Biochemist: The target is the uncharacterized protein YhcO from Escherichia coli O157:H7.

Target sequence: MNIYTFDFDEIESQEDFYRDFSQTFGLAKDKVRDLDSLWDVLMNDVLPLPLEIEFVHLGEKTRRRFGALILLFDEAEEELEGHLRFNVRH

Starting antibody Fv: VH: QVQLVQSGAEVKKPGASVKVSCKASGYTFTKYSINWVRQAPGQGLEWMGDIDIDDGTTQYDKKFQGRVTMTRDTSISTAYMELSRLRSDDTAVYYCARDVNFPLLRNTLAVWGQGTTVTVSS VL: DIQMTQSPSFLSASVGDRVTITCRASQGISNYLAWYQQKPEKAPKRLIYADGYLSSGVPSRFSGSGSGTEFTLTISSLQPEDFATYYCQQAYSRPLTFGQGTKLEIK

The predicted pose of the binder on its target:
């Protein structure tokens, strides 16, 4: 299972995350641009499952700022029955 | 590309039924729900009901209970809405729209069909 | 059922104006509110969901705020293409319900 790490010391906005996510998975420009399109990419067999997504350097302020993103990956992990794994580290 | 394409306009007499189709493409049909919303001429938006595409479970607004049936055929990625015992105040544009099972997005409608005009006249 | 009441029903404003449309829910709906724009003979376009989240492709001059029972849509600098009817919609519980709409005319 491959682990893909996103560093929130480097990511300052949801738009930054969408760009980094798209680059990581080789997705076309504008394929992932909001929560709707991110959810669609996770649900529609676009990514090479099984895999793990890991968020690192999430301080308390950053966790609040990216709360919708964290919720999305938590819900996707459950919906995909653990074929997507999601972990958050300090 | 995510898309919903609806069947063409219908003209019906009072007492008849109409069945509108909504063909989905560009996504995994069974992972989402389809909502039906109508709009009478010059009026606002009115939610009619929804269907969970995976298990076929439906919920209808009480205004339409007993007259509306929502179904789907997963083999052709198509949802249907049938409204029976039509009357003139059922004249409206009928829309299908995709719903997403994610708490912040759920019950909001980003992807809509083009609409189907149903005219009920004697 | 949760009633959604928009005000005003009609609004006339000039290009460049700041415009505010208000939506009130008959009971608390947390932040589960969406805003739609509809132009004549087109399907509605979702502008905002969960009160403050802007849909992709929607200009940043649009913003949503509020919570509980009182919500606002703000257009910070009105543009000619913003002529439309605007609807709020509660996403809290079924049946899903919409406000009666606000028709925005640009002068």
């Amino acid at each position: 299972m491959n682990i893909y790490t996103f560093d929130f010391d480097e990511i300052e906005s949801q738009e930054d995350f969408y760009r980094d996510f798209s680059q990581t998975f080789g997705l076309a420009k504008d394929k992932v641009r909001d929560l709707d399109s991110l959810w669609d990419v996770l649900m529609n067999d676009v990514l090479p499952l099984p895999l793990e997504i890991e968020f690192v350097h999430l301080g308390e302020k950053t966790r609040r700022r990216f709360g919708a993103l964290i919720l999305l990956f938590d819900e996707a992990e459950e919906e995909l029955e653990g074929h997507l794994r999601f972990n958050v580290r300090h | 590309q995510v898309q919903l394409v609806q069947s063409g306009a219908e003209v019906k007499k009072p007492g008849a039924s109409v069945k509108v189709s909504c063909k989905a493409s560009g996504y995994t049909f069974t992972k989402y729900s389809i909502n039906w919303v109508r709009q009478a001429p010059g009026q606002g938006l009115e939610w009619m009901g929804d269907i969970d595409i995976d298990d076929g479970t439906t919920q209808y607004d009480k205004k339409f209970q007993g007259r509306v049936t929502m179904t789907r055929d997963t083999s052709i990625s198509t949802a249907y809405m049938e409204l029976s015992r039509l009357r003139s105040d059922d004249t409206a544009v009928y829309y299908c729209a995709r719903d997403v099972n994610f708490p912040l997005l759920r019950n909001t409608l980003a992807v809509w069909g083009q609409g189907t005009t149903v005219t009920v006249s004697s | 059922d949760i009633q959604m009441t928009q005000s005003p029903s009609f609004l006339s404003a000039s290009v460049g104006d700041r415009v505010t449309i208000t939506c009130r829910a008959s009971q608390g709906i947390s932040n589960y509110l969406a805003w739609y724009q509809q132009k004549p003979e087109k399907a509605p376009k979702r502008l905002i969901y969960a009160d403050g989240y802007l849909s992709s492709g929607v200009p940043s001059r649009f913003s949503g705020s509020g919570s509980g029972t009182e919500f606002t849509l703000t257009i910070s600098s009105l543009q000619p293409e913003d002529f439309a009817t605007y609807y709020c919609q509660q996403a809290y519980s079924r049946p899903l319900t919409f406000g009666q709409g606000t028709k925005l005319e640009i002068k």

All structures and outcomes here come from computation, not experiment.

Numbering each chain sequentially, heavy Arg98 forms a salt bridge with target Asp40. Does mutating it to Asn impair binding?

Structural biologist: Yes, predicted binding is severely impaired. No reliable pose emerges, probably because the short, neutral Asn cannot replace that charge pair.

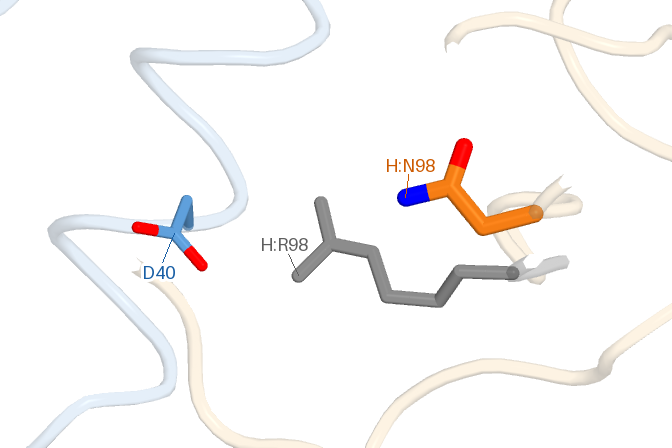
Heavy Arg98 to Asn near target Asp40, with the old side chain gray, the new orange and the target's residues blue. Throughout, dashed lines are the polar contacts of just the one model drawn; some don't hold up in repeat predictions, and the text doesn't count them.

Biochemist: Heavy Tyr32 touches target Trp39 and hydrogen-bonds to Asp40 and Asn44; heavy Leu105 meets target Leu35 and Asp36. Would Tyr32 to Phe plus Leu105 to His beat the start?

Structural biologist: Probably not; it would fall far short, with no dependable docking. Either the missing hydroxyl or the more polar His could be responsible.

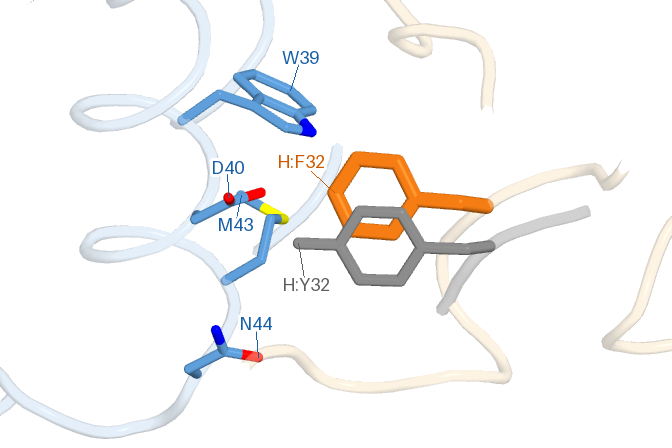
Heavy Tyr32 to Phe near target Trp39, Asp40 and Asn44.

Biochemist: Heavy Asn101 grazes target Trp39 and Glu79; heavy Phe102 nestles among target Trp39, Leu71, Leu72 and Glu75. Rate Asn101 to Ile with Phe102 to Val: helps, hurts, or neutral?

Structural biologist: Hurts badly in the prediction, leaving no convincing complex. Val may be too small for that hydrophobic patch, though Ile could contribute.

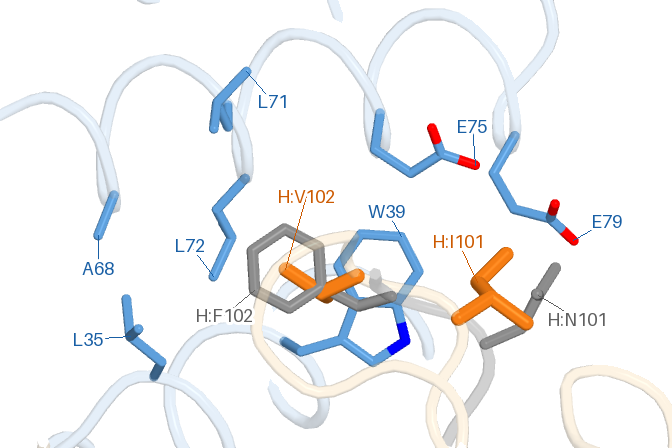
Heavy Asn101 to Ile and Phe102 to Val near target Trp39, Leu71 and Leu72.

Biochemist: Heavy Tyr27 brushes target Asn44; light Ser56 hydrogen-bonds to target Arg33 and Asp34. What are Tyr27 to Leu and Ser56 to Lys likely to do to binding?

Structural biologist: Likely diminish it greatly. The pose becomes uncertain; Lys might repel target Arg33, or losing Tyr27 might unsettle its loop.

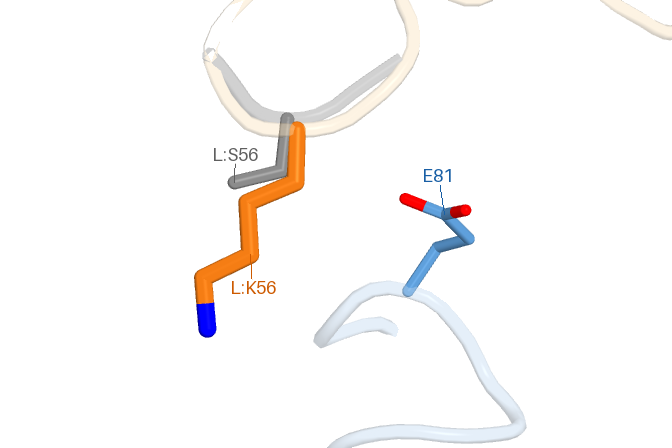
Light Ser56 to Lys near target Glu81, with the earlier binder superimposed on the new pose.

Biochemist: Tell me whether light Ser56 to Asn, at those same contacts, leaves binding better or worse.

Structural biologist: Neither; predicted binding is about equal. Asn preserves both hydrogen bonds, which may explain it. The starting sequence remains the working design.

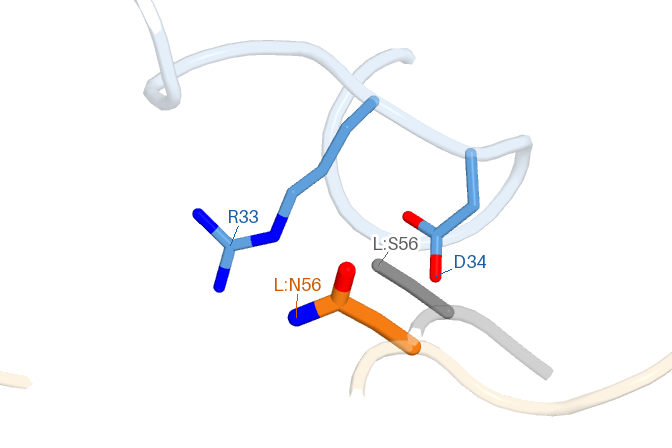
Light Ser56 to Asn near target Arg33 and Asp34.

Biochemist: Heavy Thr28 hydrogen-bonds to target Asn44 through backbone and side chain. Does Thr28 to Ile, with the peripheral heavy Asn101 to Ala, impair binding?

Structural biologist: No, predicted binding improves greatly, and this mutant becomes the working design. Ile keeps the backbone bond and lies against target Asn44 and Asp45. Ala remains peripheral, while heavy Phe102 gains target Leu35. Better packing is plausible, but neither mutation can claim sole credit.

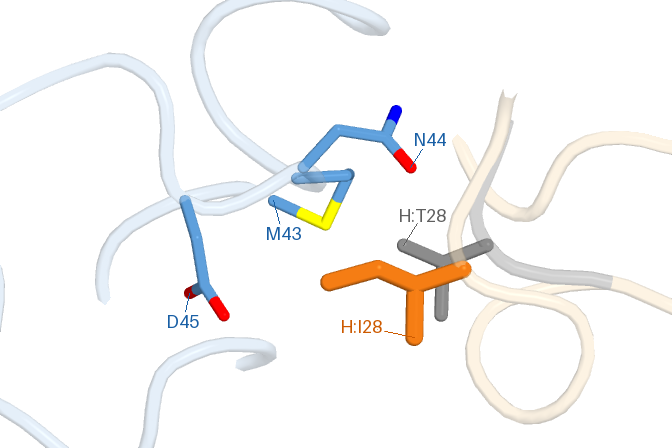
Heavy Thr28 to Ile near target Asn44 and Asp45.

Biochemist: Heavy Pro103 rests on target Glu75; light Ser56 bonds to target Arg33 and touches Asp34. Would Pro103 to Val plus Ser56 to Gln beat the working design?

Structural biologist: Most likely, slightly, so both carry forward. Val adds target Leu71 and a backbone hydrogen bond to Glu75, perhaps using the amide hydrogen proline lacks. Gln bonds to the backbone of target Asp30.

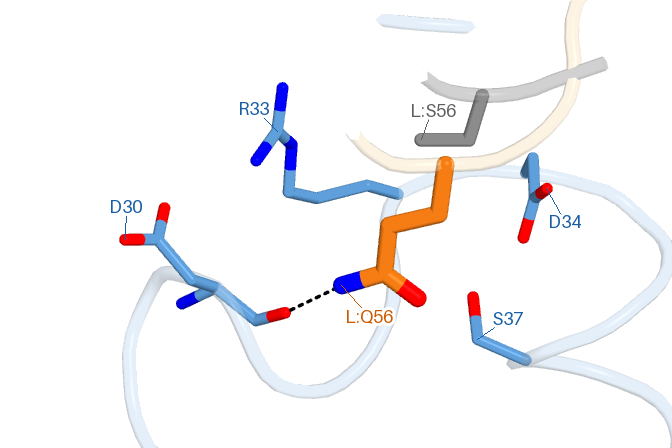
Light Ser56 to Gln near target Asp30, Arg33 and Asp34.

Biochemist: Heavy Val100 contacts target Trp39; light Leu54 skims target Asp34. How do you rate Val100 to Leu with Leu54 to Asn?

Structural biologist: They help slightly in the model, and both are kept. Leu100 stays against target Trp39, heavy Leu105 picks up target Leu35, and Asn54 makes no lasting contact. Extra hydrophobic packing may outweigh light Gln56 losing its backbone bond to target Asp34.

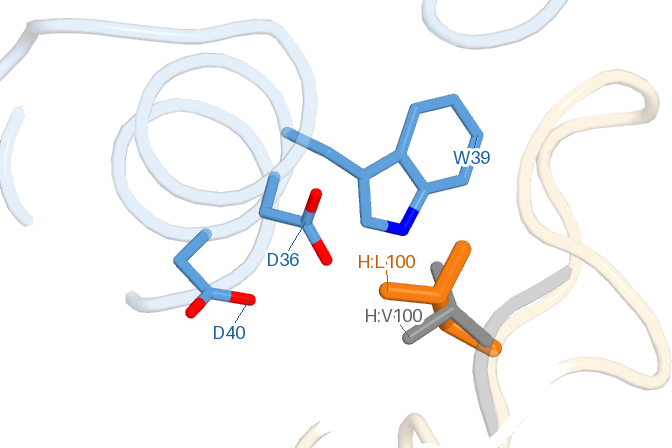
Heavy Val100 to Leu near target Trp39.

Biochemist: Heavy Tyr32 still hydrogen-bonds to target Asp40 and Asn44. What's Tyr32 to Asn likely to do to binding?

Structural biologist: Likely diminish it sharply. Asn seems too short to reach either partner, and heavy Leu100 also loses target Trp39.

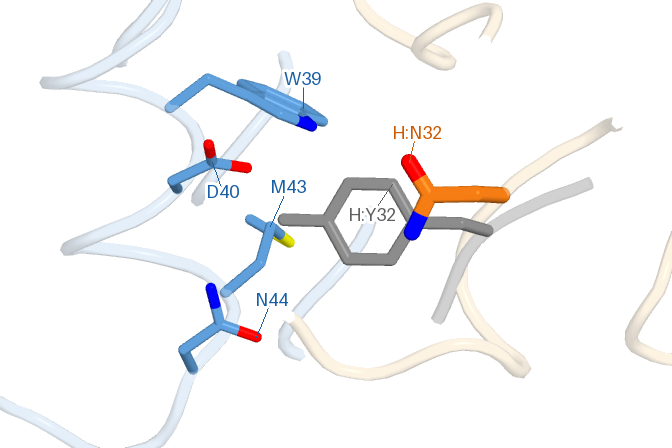
Heavy Tyr32 to Asn near target Asp40 and Asn44.

Biochemist: Heavy Val103 contacts target Leu71 and Glu75; light Gln56 lies along target Arg33 and Asp34. Is binding better or worse with Val103 to His and Gln56 to Arg?

Structural biologist: Worse, by prediction. His keeps the backbone bond to target Glu75 but loses packing there. Arg brings positive charge close to target Arg33, so repulsion may contribute.

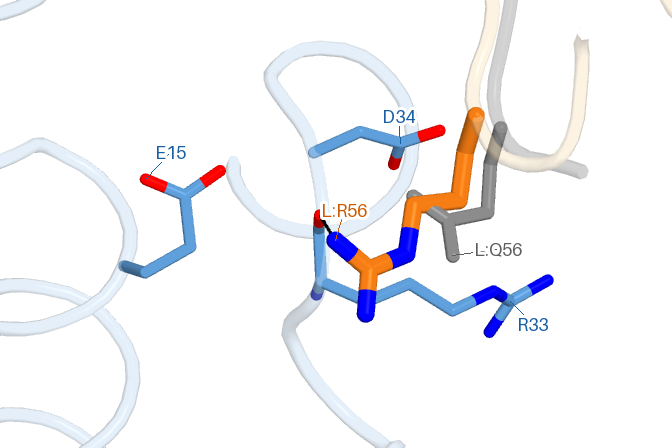
Light Gln56 to Arg near target Arg33 and Asp34.

Biochemist: Heavy Ile28 covers target Asn44 and Asp45, and heavy Val103 bonds to target Glu75. Does Ile28 to Leu with Val103 to Pro impair binding?

Structural biologist: Yes, modelled binding drops steeply. Leu loses target Asp45, while Pro gives up Leu71 and the Glu75 bond. Both losses could matter.

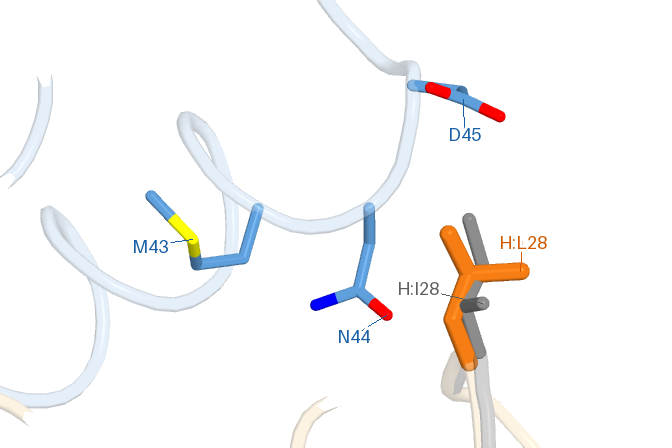
Heavy Ile28 to Leu near target Asn44 and Asp45.

Biochemist: Heavy Ala101 hardly reaches the target, whereas heavy Phe102 contacts its Leu35, Trp39, Leu71, Leu72 and Glu75. Would Ala101 to Leu plus Phe102 to Trp beat the working design?

Structural biologist: Probably not; it would fall far short. Trp keeps the same partners and Leu stays marginal, though heavy Ile28 loses target Asp45. The contacts explain little; crowding is one possibility.

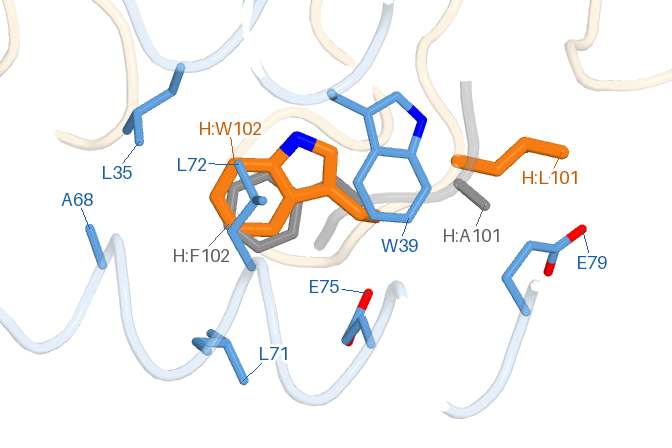
Heavy Ala101 to Leu and Phe102 to Trp near target Leu35, Trp39 and Glu75.

Biochemist: Rate heavy Val103 to Pro, beside target Leu71 and Glu75, with light Gln56 to Ser, beside target Arg33 and Asp34.

Structural biologist: Predicted to hurt. Ser hydrogen-bonds to both its neighbours, but Pro again forfeits target Leu71 and the Glu75 bond.

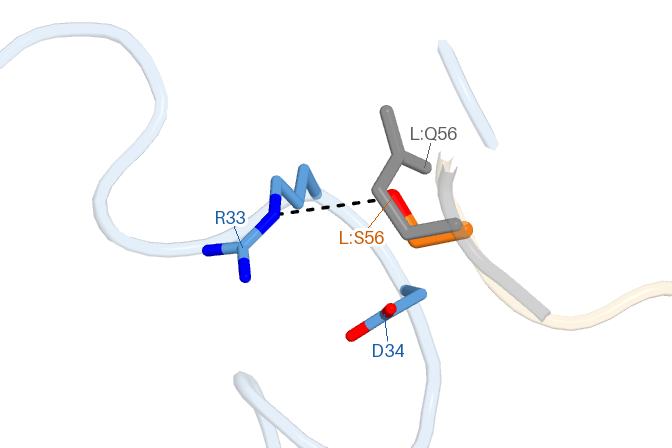
Light Gln56 to Ser in the double mutant, near target Arg33 and Asp34.

Biochemist: What's light Gln56 to Ser likely to do alone?

Structural biologist: Likely nothing, so Gln stays. Ser touches both target residues and bonds to Arg33. That points to proline as the previous mutant's liability.

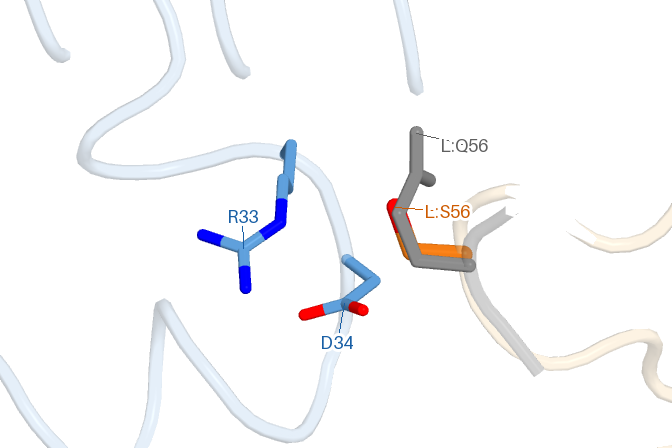
Light Gln56 to Ser near target Arg33 and Asp34.

Biochemist: Light Asn31 has no stable target contact. Is binding better or worse with Asn31 to Ser plus heavy Val103 to Lys, next to target Leu71 and Glu75?

Structural biologist: Neither; the predictions are about level, and neither mutation is kept. Ser stays clear. Lys forms no salt bridge but retains target Leu71 and the backbone bond to Glu75, which may suffice.

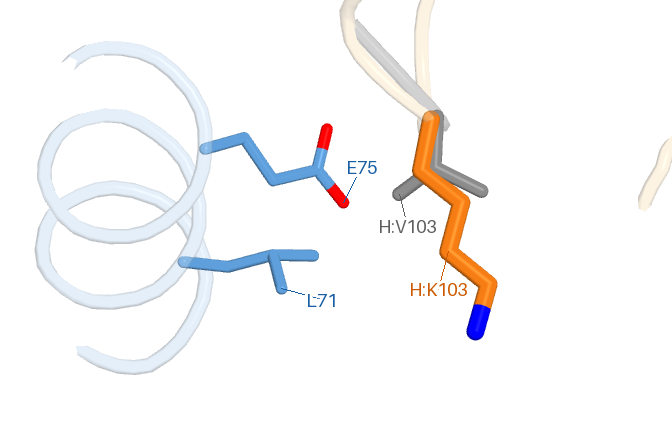
Heavy Val103 to Lys near target Leu71 and Glu75.

Biochemist: Does heavy Phe102 to Tyr, in the hydrophobic patch, with light Gln56 to Trp, against target Arg33 and Asp34, impair binding?

Structural biologist: No; expected binding is about unchanged, and the working design stands. Both residues keep their partners. Tyr adds a hydrogen bond to the backbone of target Ala68, perhaps offset by the cost of burying a hydroxyl.

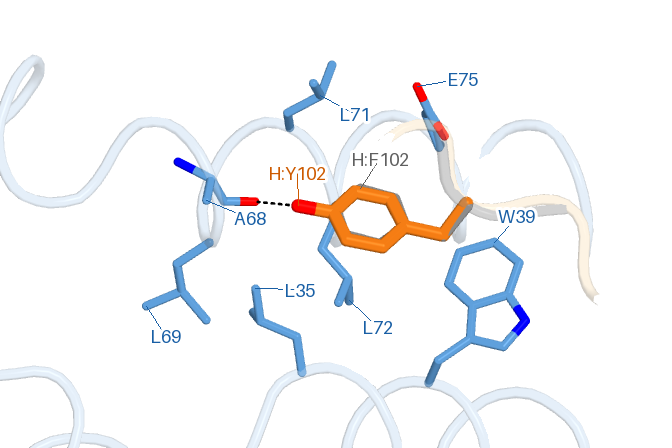
Heavy Phe102 to Tyr near target Trp39, Ala68 and Leu72.

Biochemist: Heavy Lys31 only grazes target Met43 and Leu80. If built, would Lys31 to Trp beat the working design?

Structural biologist: Probably not; it would fall short. Trp settles against both and bonds to the Met43 backbone, so the contacts don't explain the decline.

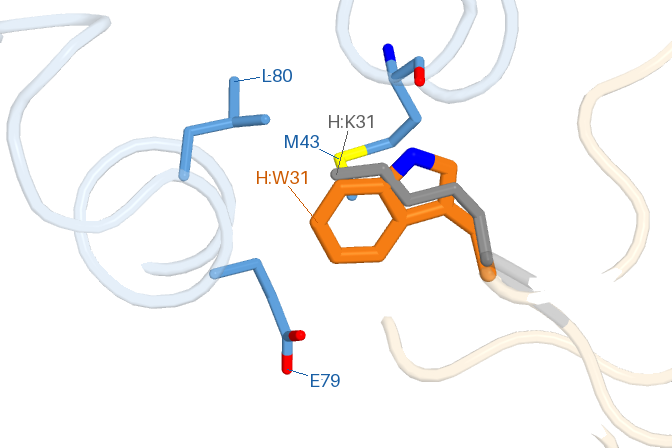
Heavy Lys31 to Trp near target Met43 and Leu80.

Biochemist: Rate light Gln56 to Trp alone, against target Arg33 and Asp34.

Structural biologist: Helps slightly in the prediction, and it is kept. The partners are unchanged, but the broad ring may cover them better. This suggests heavy Tyr102 offers no advantage.

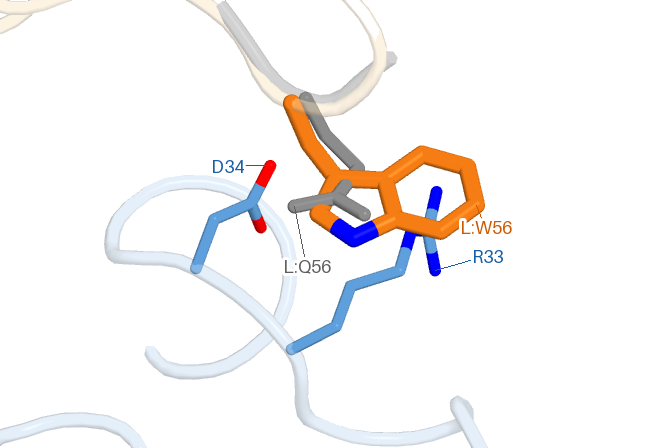
Light Gln56 to Trp near target Arg33 and Asp34.

Biochemist: Which design is best overall?

Structural biologist: This last one, predicted to bind far better than the start. It carries heavy Ile28, Leu100, Ala101 and Val103, with light Asn54 and Trp56.

Final sequence: VH: QVQLVQSGAEVKKPGASVKVSCKASGYIFTKYSINWVRQAPGQGLEWMGDIDIDDGTTQYDKKFQGRVTMTRDTSISTAYMELSRLRSDDTAVYYCARDLAFVLLRNTLAVWGQGTTVTVSS VL: DIQMTQSPSFLSASVGDRVTITCRASQGISNYLAWYQQKPEKAPKRLIYADGYNSWGVPSRFSGSGSGTEFTLTISSLQPEDFATYYCQQAYSRPLTFGQGTKLEIK

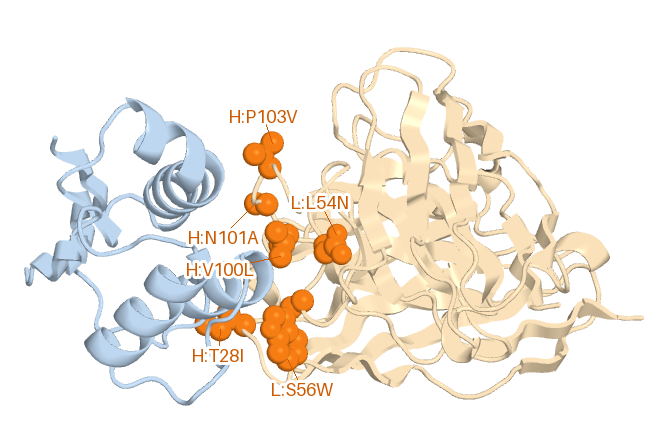
The final complex, with the target pale blue, the binder pale orange and side chains differing from the start as orange spheres.

Biochemist: What does this target want from a binder?

Structural biologist: The predictions favor polar anchors around a hydrophobic centre. Heavy Arg98 supplies positive charge for target Asp40, and heavy Tyr32 reaches target Asp40 and Asn44 with hydrogen bonds. Heavy 102 suits a Phe-sized ring among target Trp39 and the nearby leucines. Heavy 103 favors a residue that touches target Leu71 and offers Glu75 a backbone hydrogen bond.

Aliphatic heavy Ile28 and Leu100 and small Ala101 are favored too, though only as parts of paired mutations. Light 56 accepts varied neutral residues, with Trp slightly ahead. Light Arg46 pairs with target Asp36, while heavy Leu104 and Leu105 and light Tyr49 and Tyr53 cover target Leu35 and Ala68; none of these is tested alone.

The predictions argue against shortening heavy Arg98 or Tyr32 to Asn, proline at heavy 103 and Trp at heavy 31. Less certainly, they disfavor positive charge at light 56, and a bulky heavy 101 combined with a much smaller or larger 102.